# Side-chain changes in an antibody Fv modelled against a Succinivibrionaceae cellulose synthase

The site on this cellulose synthase from Succinivibrionaceae posed a problem of mixed chemistry. Leucine, phenylalanine and proline side chains lay among acidic residues and loops with exposed backbone, so a binder had to cover nonpolar surface without stranding the polar groups beside it. All structures and changes in binding reported here were computed, not measured.

Target sequence, possibly a single domain of the protein: MSRFFQDIRASSKGFLDLVSIMMKMMEANASKNDVCDFIYEAGLKLSEEYPVHVTDSLSRLNLEMNDILEDLGFGVVTLSDEGDNLKINLRQVPECTDKSYADNFLELFSVLLCGLYKGWFEQTGAPNALKCVVVTLKPQEVVLALKA

Starting Fv: VH: EVQLQESGPSLVKPSQTLSLTCSVTGDSNTYVASSWIRKFPGNKLEYMGYIVFKTGTNYHPSLKSRISITRDTSKNQYYLQLNSVTTEDTATYYCASGIGFVWGAGTTVTVSS VL: DIVLTQSPATLSVTPGDSVSLSCRASQSVGKYLHWYQQKSHESPRLLIKYASTRMSGIPSRFSGSGSGTDFTLSINSVETEDFGMYFCQQYYDDPTTFGGGTKLEIK

Computed backbone of the complex, before any changes:
């Protein structure tokens, strides 16, 4: 869709700062659980807008997901089969300008990513028992796991 | 498009182990999850269990002591073992992608002496 | 285990009739419910996923509705090719379970 954003090249910094302002407003007006539920649902909806189709190999799925993440500006993913769970390592994840909010931004962004990955793996036929959980948060890096 | 095909014996004696292979061809969604389902005489379906990734298994509680589901990703195959079978295990056995997205053709296994 | 009760057990209809098949769960399963068709001598085919989402290639005369404990598969203007067994499956909790089926047969 041709939009003011496509015609006026908006920096990823501007969008990230807008998102952080919206996150701050949500936290000021709702419980932490309600904010997380809302953001998780946004992740699920994002998976519907940017669906995956590759299901026959982990390496091909990883490539497809990286194509989508590049378009979204969400960094780079490496998927690793840990045997009974899948490790989802995201690097170069976005950060907002406000350093005092960086940890909160990363935490809430990781919830968005859990929703996104839950939605994507449901599209591949995963059982509902597989849940996406946050394992590690580091500056510009998020590690998730898909496990039962 | 994915195709699944079961193979194995059609007749097994009581107390023996039933072993079935599911072969997967085409664009497959079996990597994340692959399952075994059986249909008894009388049209009753039972979900036997699934495997996720390389080794993450989940089995129906009534089968847990005698079932094993494994996979070999290099051959695009996954396997069912059901130990100590009885005549009550007589059924048509299906493999399926995910929890039931695409089903194999099914293989009928009779357990009798 | 979550028990799924399908009714009626058998539904005898003439081609062109519109029908509804019921699936009732013993506890809420949200929308984590699939509908399958199994014709004689064939394997089951997934018709509807997630209570209401029609699979690619499934005719528009099939539709699913409901959430929680009560689910309906509707077939608008039954075709001769639609006769066979219909099963519901919940995948909300393990073990995943199936209903007992509804046989759709020609009157």
């Amino acid at each position: 869709m041709s939009r003011f954003f496509q015609d006026i090249r908006a920096s990823s910094k501007g969008f990230l700062d807008l998102v952080s302002i919206m996150m701050k407003m949500m936290e000021a007006n709702a419980s932490k659980n309600d904010v997380c539920d809302f953001i998780y649902e946004a992740g699920l909806k994002l998976s519907e807008e940017y669906p995956v189709h590759v299901t026959d190999s982990l390496s091909r799925l990883n490539l497809e997901m990286n194509d989508i993440l590049e378009d979204l500006g969400f960094g780079v993913v490496t998927l690793s089969d840990e045997g009974d769970n899948l490790k989802i390592n995201l690097r170069q994840v976005p950060e907002c300008t406000d350093k005092s909010y960086a940890d909160n931004f990363l935490e809430l962004f990781s919830v968005l990513l859990c929703g996104l990955y839950k939605g994507w793996f449901e599209q591949t036929g995963a059982p509902n028992a597989l849940k996406c959980v946050v394992v590690t948060l580091k500056p510009q890096e998020v590690v998730l796991a898909l496990k039962a | 498009e994915v195709q699944l095909q079961e193979s194995g014996p059609s007749l097994v004696k009581p107390s023996q182990t039933l072993s079935l292979t599911c072969s997967v061809t085409g664009d497959s969604n079996t990597y994340v999850a692959s399952s075994w389902i059986r249909k008894f005489p009388g049209n009753k379906l039972e979900y036997m269990g699934y495997i996720v990734f390389k080794t993450g298994t989940n089995y129906h509680p009534s089968l847990k002591s005698r079932i094993s589901i494994t996979r070999d990703t290099s051959k695009n195959q996954y396997y069912l073992q059901l130990n100590s079978v009885t005549t009550e295990d007589t059924a048509t056995y299906y493999c399926a992608s995910g929890i039931g997205f695409v089903w194999g053709a099914g293989t009928t296994v009779t357990v009798s002496s | 285990d979550i028990v799924l009760t399908q009714s009626p057990a058998t539904l005898s209809v003439t081609p062109g009739d519109s029908v509804s098949l019921s699936c009732r769960a013993s506890q809420s399963v949200g929308k984590y419910l699939h509908w399958y068709q199994q014709k004689s001598h064939e394997s089951p085919r997934l018709l509807i996923k997630y209570a209401s989402t029609r699979m690619s290639g499934i005719p528009s005369r099939f539709s699913g509705s409901g959430s929680g404990t009560d689910f309906t598969l509707s077939i608008n203007s039954v075709e001769t090719e639609d006769f066979g067994m219909y099963f519901c499956q919940q995948y909300y909790d393990d073990p995943t379970t199936f209903g007992g089926g509804t046989k759709l047969e020609i009157k």

Numbering is sequential along each chain and follows no antibody scheme. Binder residues carry the prefix VH or VL, and residues without one belong to the target.

In the starting model, VH Phe53 of CDR-H2 lay against Leu86, Leu130 and Leu146, while VH Lys54 and VH Thr55 hydrogen-bonded to the backbone of Gly83. VH Tyr31 of CDR-H1 touched Leu58 and bonded to Asp81. VH Tyr50, VH Val52 and VH Ile99 gathered around Pro127, and the light chain met Asn128. Each variant was made from, and compared with, the best design so far, called the incumbent.

## VH V32T + VL D93T

VH V32T + VL D93T was assessed, and the verdict was a predicted gain in binding. VH Val32 had rested against Phe121 and Ala126, whereas the similarly sized but more polar threonine sat against Gly125. The pose shifted, bringing VH Tyr31 onto Leu86 and Phe121 and letting VH Thr30 bond to Asp81, at the cost of backbone hydrogen bonds to Gly83 and Gly125. VL position 93 in CDR-L3 made no lasting contact before or after, although its contribution could not be separated. Both changes were carried forward.

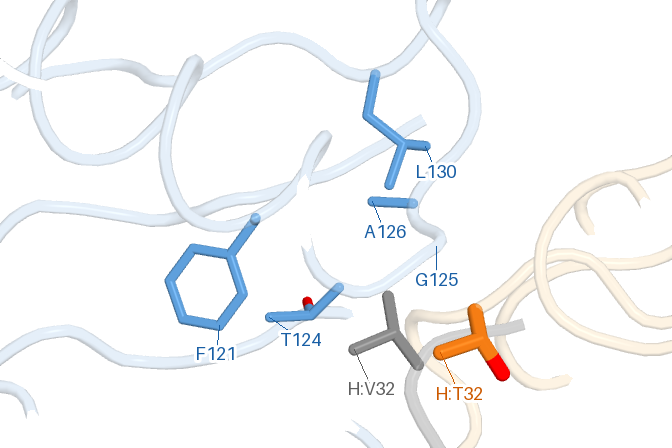
VH V32T near Phe121, Gly125 and Ala126, with the old side chain in gray, the new one in orange and target residues in blue. Here and below, any dashes link polar atoms that lie close in one sampled model; a bond that most other predictions lack is treated as absent in the text.

## VH F53I + VH F101Y

Under the VH F53I + VH F101Y variant, interaction with the target was predicted to be strongly disfavoured. VH Phe53 had covered the patch formed by Leu86, Leu130 and Leu146, and VH Phe101 of CDR-H3 had lain along Gln123, Thr124 and Gly125. The variant could not be placed reliably. Isoleucine may have failed to replace the broad aromatic face, or the added tyrosine hydroxyl may have lacked room. The incumbent stood.

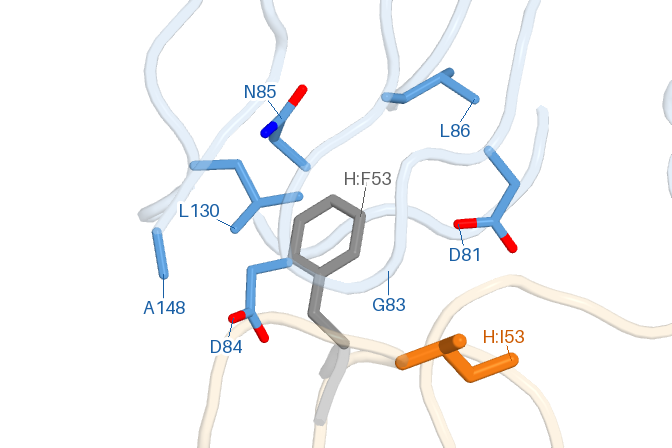
VH F53I laid onto the earlier design's pose, beside Asn85, Leu86 and Leu130.

## VH N29F

The outcome of VH N29F was no real change in predicted binding. In CDR-H1, VH Asn29 had only grazed the target from Thr55 to Leu58. Phenylalanine settled onto that stretch and also reached Val54, Leu61 and Thr124, but VH Phe53 lost Leu86 and VH Phe101 lost target Thr55. The new packing may therefore have been offset elsewhere, and the change was not kept.

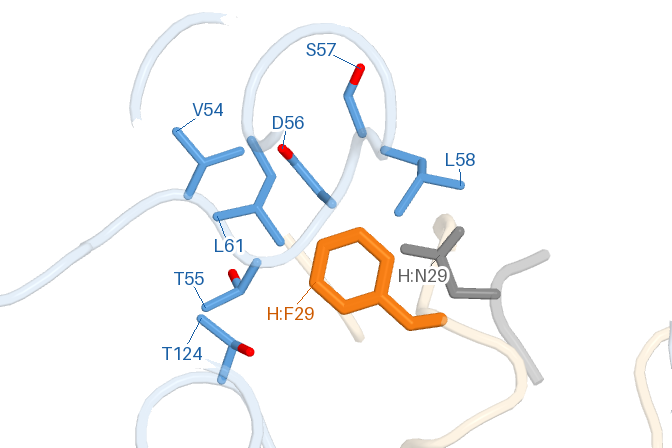
VH N29F with target residues Val54 to Leu58, Leu61 and Thr124.

## VH A33D + VH K54N + VL D94W

For VH A33D + VH K54N + VL D94W, the computed verdict was a large loss. VH Ala33 had touched Pro127 and made a backbone hydrogen bond to Gly125, VH Lys54 had rested on Gly83, and VL Asp94 had brushed Ala129. No dependable pose emerged. Burying a carboxylate beside Pro127 would plausibly be costly, but the other changes could also have been responsible. None was retained.

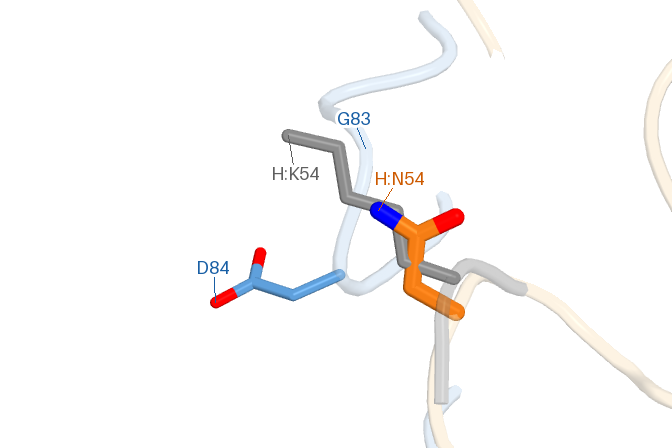
VH K54N beside Gly83 and Asp84.

## VH A33L + VH F101L + VL Y92A

With VH A33L + VH F101L + VL Y92A, interaction was expected to be heavily disfavoured. The variant enlarged VH Ala33 next to Pro127, removed the VH Phe101 ring from Thr124 and Gly125, and truncated VL Tyr92, whose backbone had bonded to Asn128. Its placement was too uncertain to yield new contacts. Crowding and lost aromatic packing were both possible causes, and the incumbent remained.

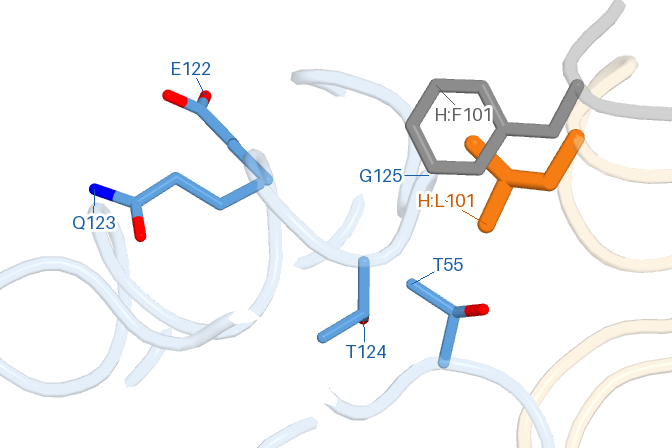
VH F101L with target Thr55 and the segment from Glu122 to Gly125.

## VH V52L

The outcome of VH V52L was a large loss of predicted binding. VH Val52 in CDR-H2 had fitted against Pro127 and Leu130, and with leucine the model found no convincing arrangement of the complex. Leucine is also hydrophobic, but it is longer and branches farther from the backbone, so this lone change suggested a tight constraint on shape. Valine was kept.

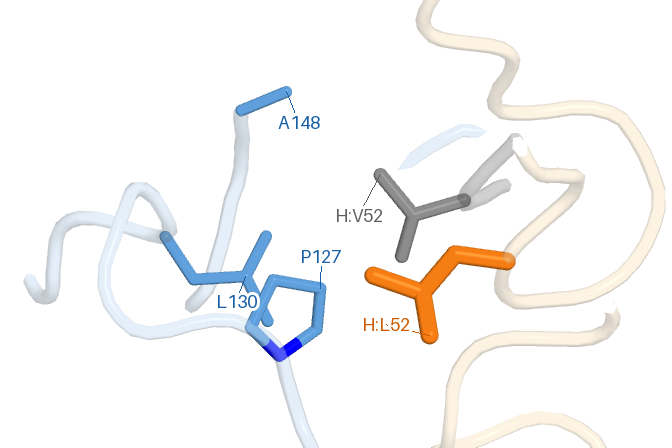
VH V52L near Pro127, Leu130 and Ala148.

## VH T32I

Evaluation of VH T32I returned a predicted loss. Isoleucine exchanged the threonine's contact with Gly125 for Phe121 and Thr124. VH Thr55 gained hydrogen bonds to Gly83, but VH Tyr31 left Leu86 and Phe121, and VH Thr30 lost its bond to Asp81. Together with the earlier valine, this suggested that a purely hydrocarbon side chain here competed with VH Tyr31 for the same surface. Threonine stayed.

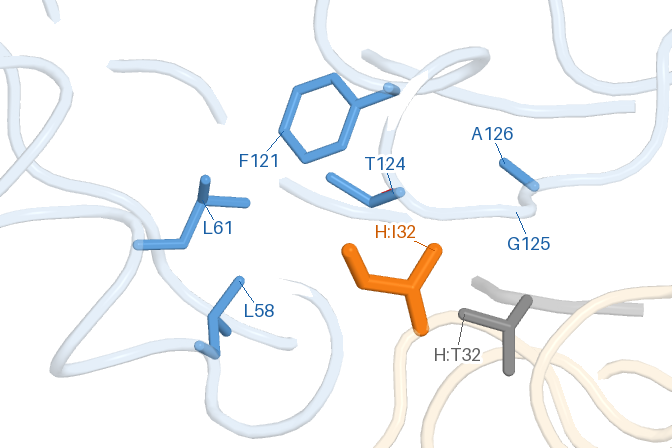
VH T32I among Phe121, Thr124, Gly125 and Ala126.

## VL Y91D

Under the VL Y91D variant, interaction with the target was predicted to be favoured. VL Tyr91 in CDR-L3 had scarcely reached Asn128, and aspartate made only glancing contact with Ala126, Pro127 and Asn128. The pose moved, however. VH Asp27 formed a salt bridge with Arg60, VH Tyr31 replaced VH Thr30 as the partner of Asp81, and VH Thr32 met Phe121 as VH Tyr31 left both that residue and Leu86. The smaller side chain may have allowed the Fv to reseat, since its own contacts explained little. This variant became the incumbent.

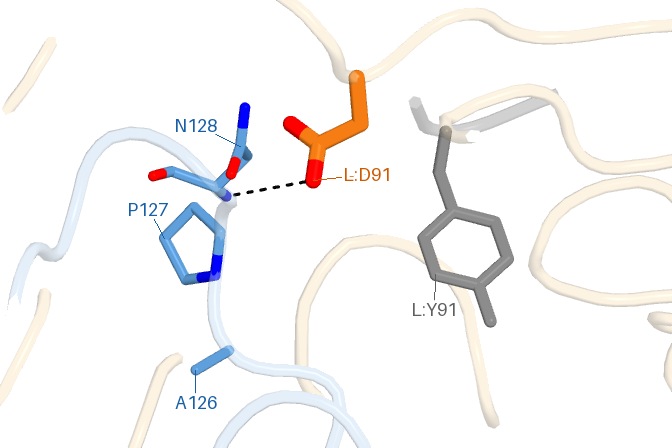
VL Y91D beside Ala126, Pro127 and Asn128.

## VH S28Q + VH Y31F + VL Y32D

The outcome of VH S28Q + VH Y31F + VL Y32D was a loss of modelled binding. In a shifted pose, VH Phe31 spread over Leu58, Leu61, Leu86, Phe121 and Leu146 but had no hydroxyl for Asp81. VH Gln28 lost the serine's faint contact with target Thr55 and Asp56. VL Tyr32 of CDR-L1 had hydrogen-bonded to Glu122 and Asn128, whereas aspartate placed a negative charge near Glu122. Repulsion and lost hydrogen bonds probably outweighed the extra nonpolar contact, and the changes were dropped.

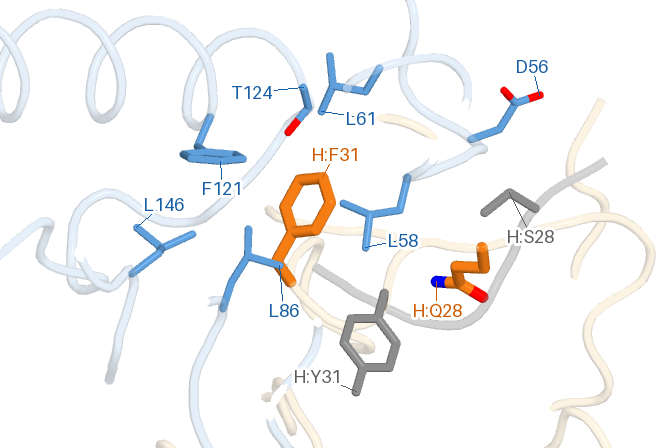
VH Y31F + VH S28Q, with the old binder laid onto the new pose, near Asp56, Leu58, Leu61, Leu86 and Phe121.

## VH N29Y + VH Y31W

The verdict on VH N29Y + VH Y31W was a predicted loss. VH Tyr29 leaned more fully on Asp56 than asparagine had, and VH Trp31 extended from Leu58 to Leu61, Phe121 and Thr124. However, the bond from VH position 31 to Asp81 disappeared, as did that from VL Tyr32 to Asn128, and VH Thr32 left Phe121. Larger rings apparently did not repay the interactions they displaced. The incumbent was unchanged.

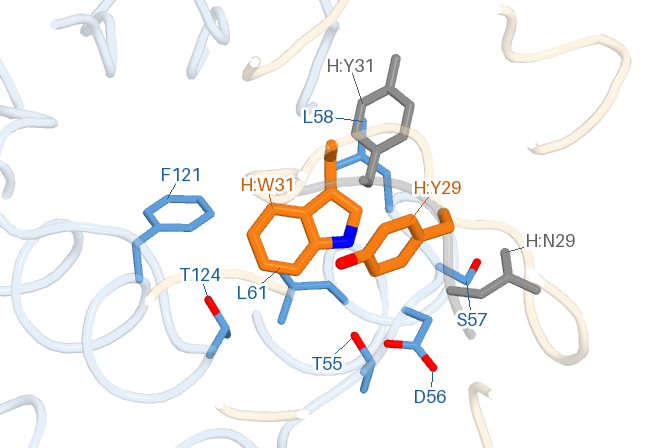
VH Y31W + VH N29Y with Asp56, Leu58, Leu61, Phe121 and Thr124.

## VH G100L

Under VH G100L, the computed interaction was strongly disfavoured. Neither residue at this CDR-H3 position held a steady contact with the target, yet the pose changed. The Arg60 salt bridge broke, and the contacts with Asp81 and Phe121 reverted to VH Thr30 and VH Tyr31. Glycine permits backbone angles and close packing that leucine does not, so an indirect effect on loop shape was plausible. Glycine was retained.

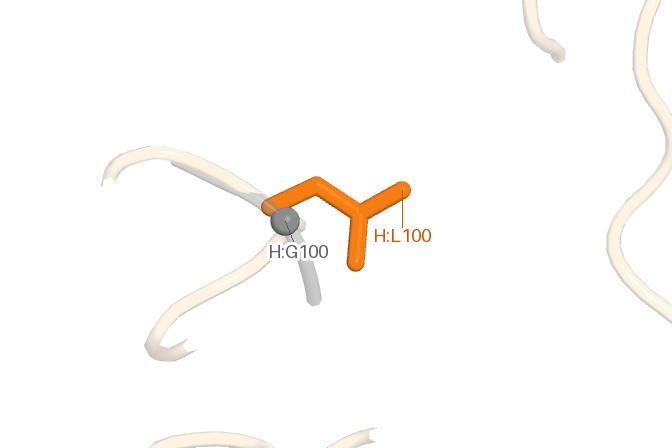
VH G100L, with no target residue near enough to be drawn.

## VH Y31E + VH A33G + VL Y50L

The outcome of VH Y31E + VH A33G + VL Y50L was a large predicted loss of binding. VH Tyr31 had engaged Leu58 and Asp81, VH Ala33 had touched Pro127, and VL Tyr50 of CDR-L2 had lain against Glu122 and bonded to its backbone. None of the replacements kept a stable contact, and VL Lys31 switched its salt bridge from Glu122 to Glu48. Glutamate was probably ill suited to a leucine and aspartate neighbourhood, although its share of the loss was not isolated. The variant was discarded.

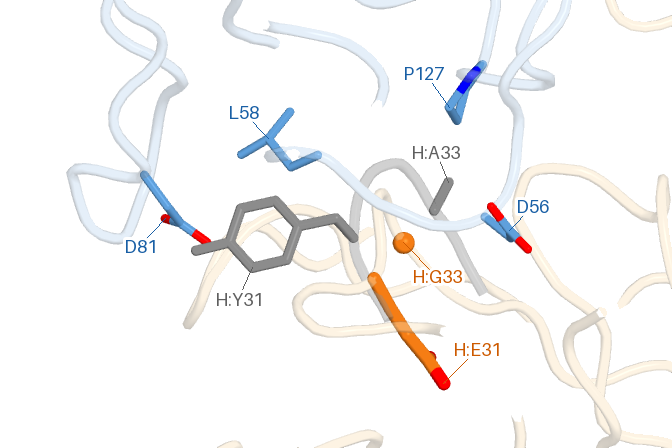
VH Y31E + VH A33G with Asp56, Leu58, Asp81 and Pro127.

## VH N29I + VH I99V + VL M55E

VH N29I + VH I99V + VL M55E was assessed as a loss in predicted binding. VH Val99 preserved the isoleucine's backbone bond to Gly125 and its contact with Pro127. VH Ile29 lost a marginal contact with Asp56, and VL position 55 remained off the interface. The pose shifted, giving VH Asp27 a backbone bond to Asp56 but breaking its salt bridge and the bond from VH Tyr31 to Asp81. The contacts did not single out a cause, and the incumbent held.

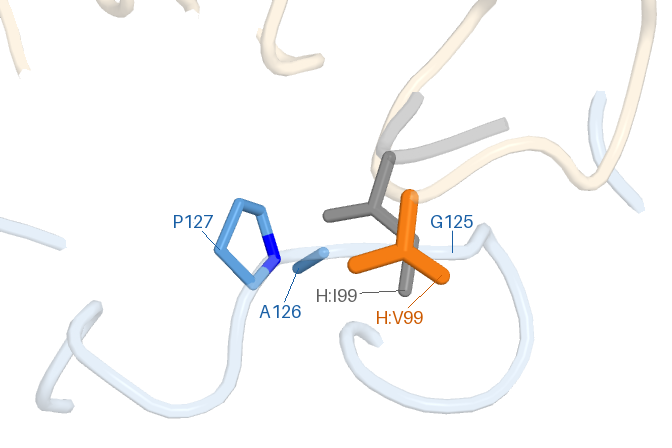
VH I99V beside Gly125, Ala126 and Pro127.

## VH S34R + VH N58G + VL P95N

Under the VH S34R + VH N58G + VL P95N variant, interaction was predicted to be favoured. These positions, in CDR-H1, CDR-H2 and CDR-L3 respectively, had no persistent target contact before or after. Elsewhere, VH Asn29 gained hydrogen bonds to the backbone of target Thr55 and Asp56, and VH Tyr31 exchanged Asp81 for the backbone of target Thr55. The Arg60 salt bridge and the contact between VH Thr32 and Phe121 were lost. The changes may have acted through loop conformation, though none could be credited alone. All were carried forward.

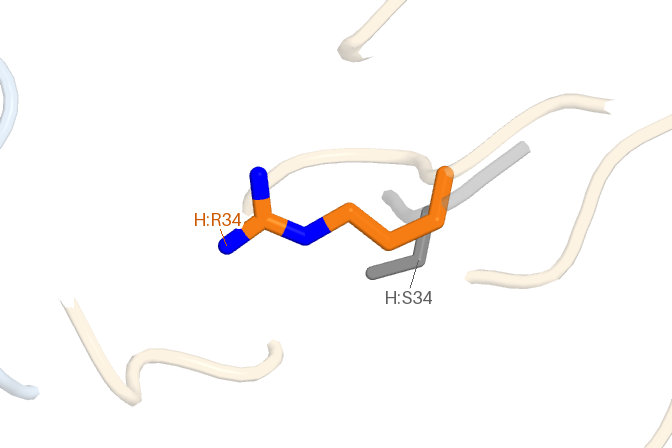
VH S34R, with no target residue within drawing distance.

## VH V32T + VH S34R + VH N58G + VL Y91D + VL D93T + VL P95N

The best design overall combined these changes. It was predicted to bind far better than the starting Fv, and its interface was modelled with confidence.

Final Fv: VH: EVQLQESGPSLVKPSQTLSLTCSVTGDSNTYTARSWIRKFPGNKLEYMGYIVFKTGTGYHPSLKSRISITRDTSKNQYYLQLNSVTTEDTATYYCASGIGFVWGAGTTVTVSS VL: DIVLTQSPATLSVTPGDSVSLSCRASQSVGKYLHWYQQKSHESPRLLIKYASTRMSGIPSRFSGSGSGTDFTLSINSVETEDFGMYFCQQDYTDNTTFGGGTKLEIK

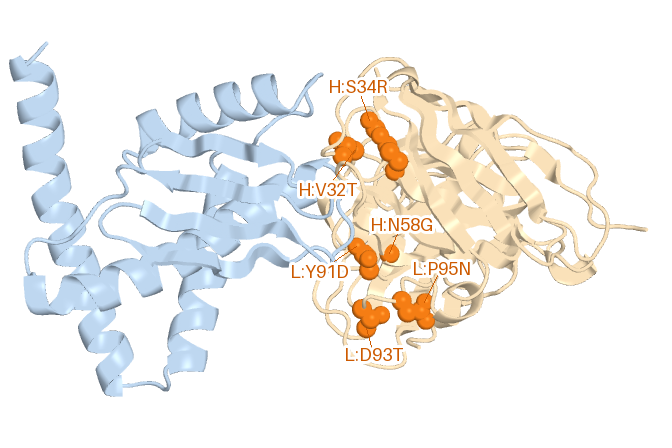
The whole final complex, with the target in pale blue, the binder in pale orange and side chains that differ from the start as orange spheres.

The predictions favoured a closely fitted nonpolar centre, with aromatic VH Phe53 on Leu86 and Leu146, compact VH Val52 on Leu130, and VH Phe101 on Thr124 and Gly125. Small VH Ala33 joined VH Tyr50 and VH Ile99 around Pro127. Of these preferences, only valine over leucine at VH position 52 was tested alone.

Around that centre, the models favoured hydrogen-bonding partners. VH Ser28, VH Asn29 and VH Tyr31 engaged target Thr55 and Asp56, with the tyrosine also covering Leu58, Leu61 and Phe121, while the backbone of VH residues 54 to 56 held Gly83. Glu122 was met by the positive charge of VL Lys31 and by VL Tyr32 and VL Tyr50, and Asn128 by VL Asp91 and VL Tyr92. Small polar residues were preferred at VH position 32 and VL position 91, and positions outside the interface also mattered.

The predictions argued against added bulk at VH positions 32, 52 and 100. Less certainly, because the changes came in groups, they argued against replacing VH Tyr31, VH Ala33, VH Phe53 or VH Phe101, and against placing acids near Glu122 or Asp81. Extra hydrophobic contact from CDR-H1 brought no predicted benefit when it came at the expense of existing interactions.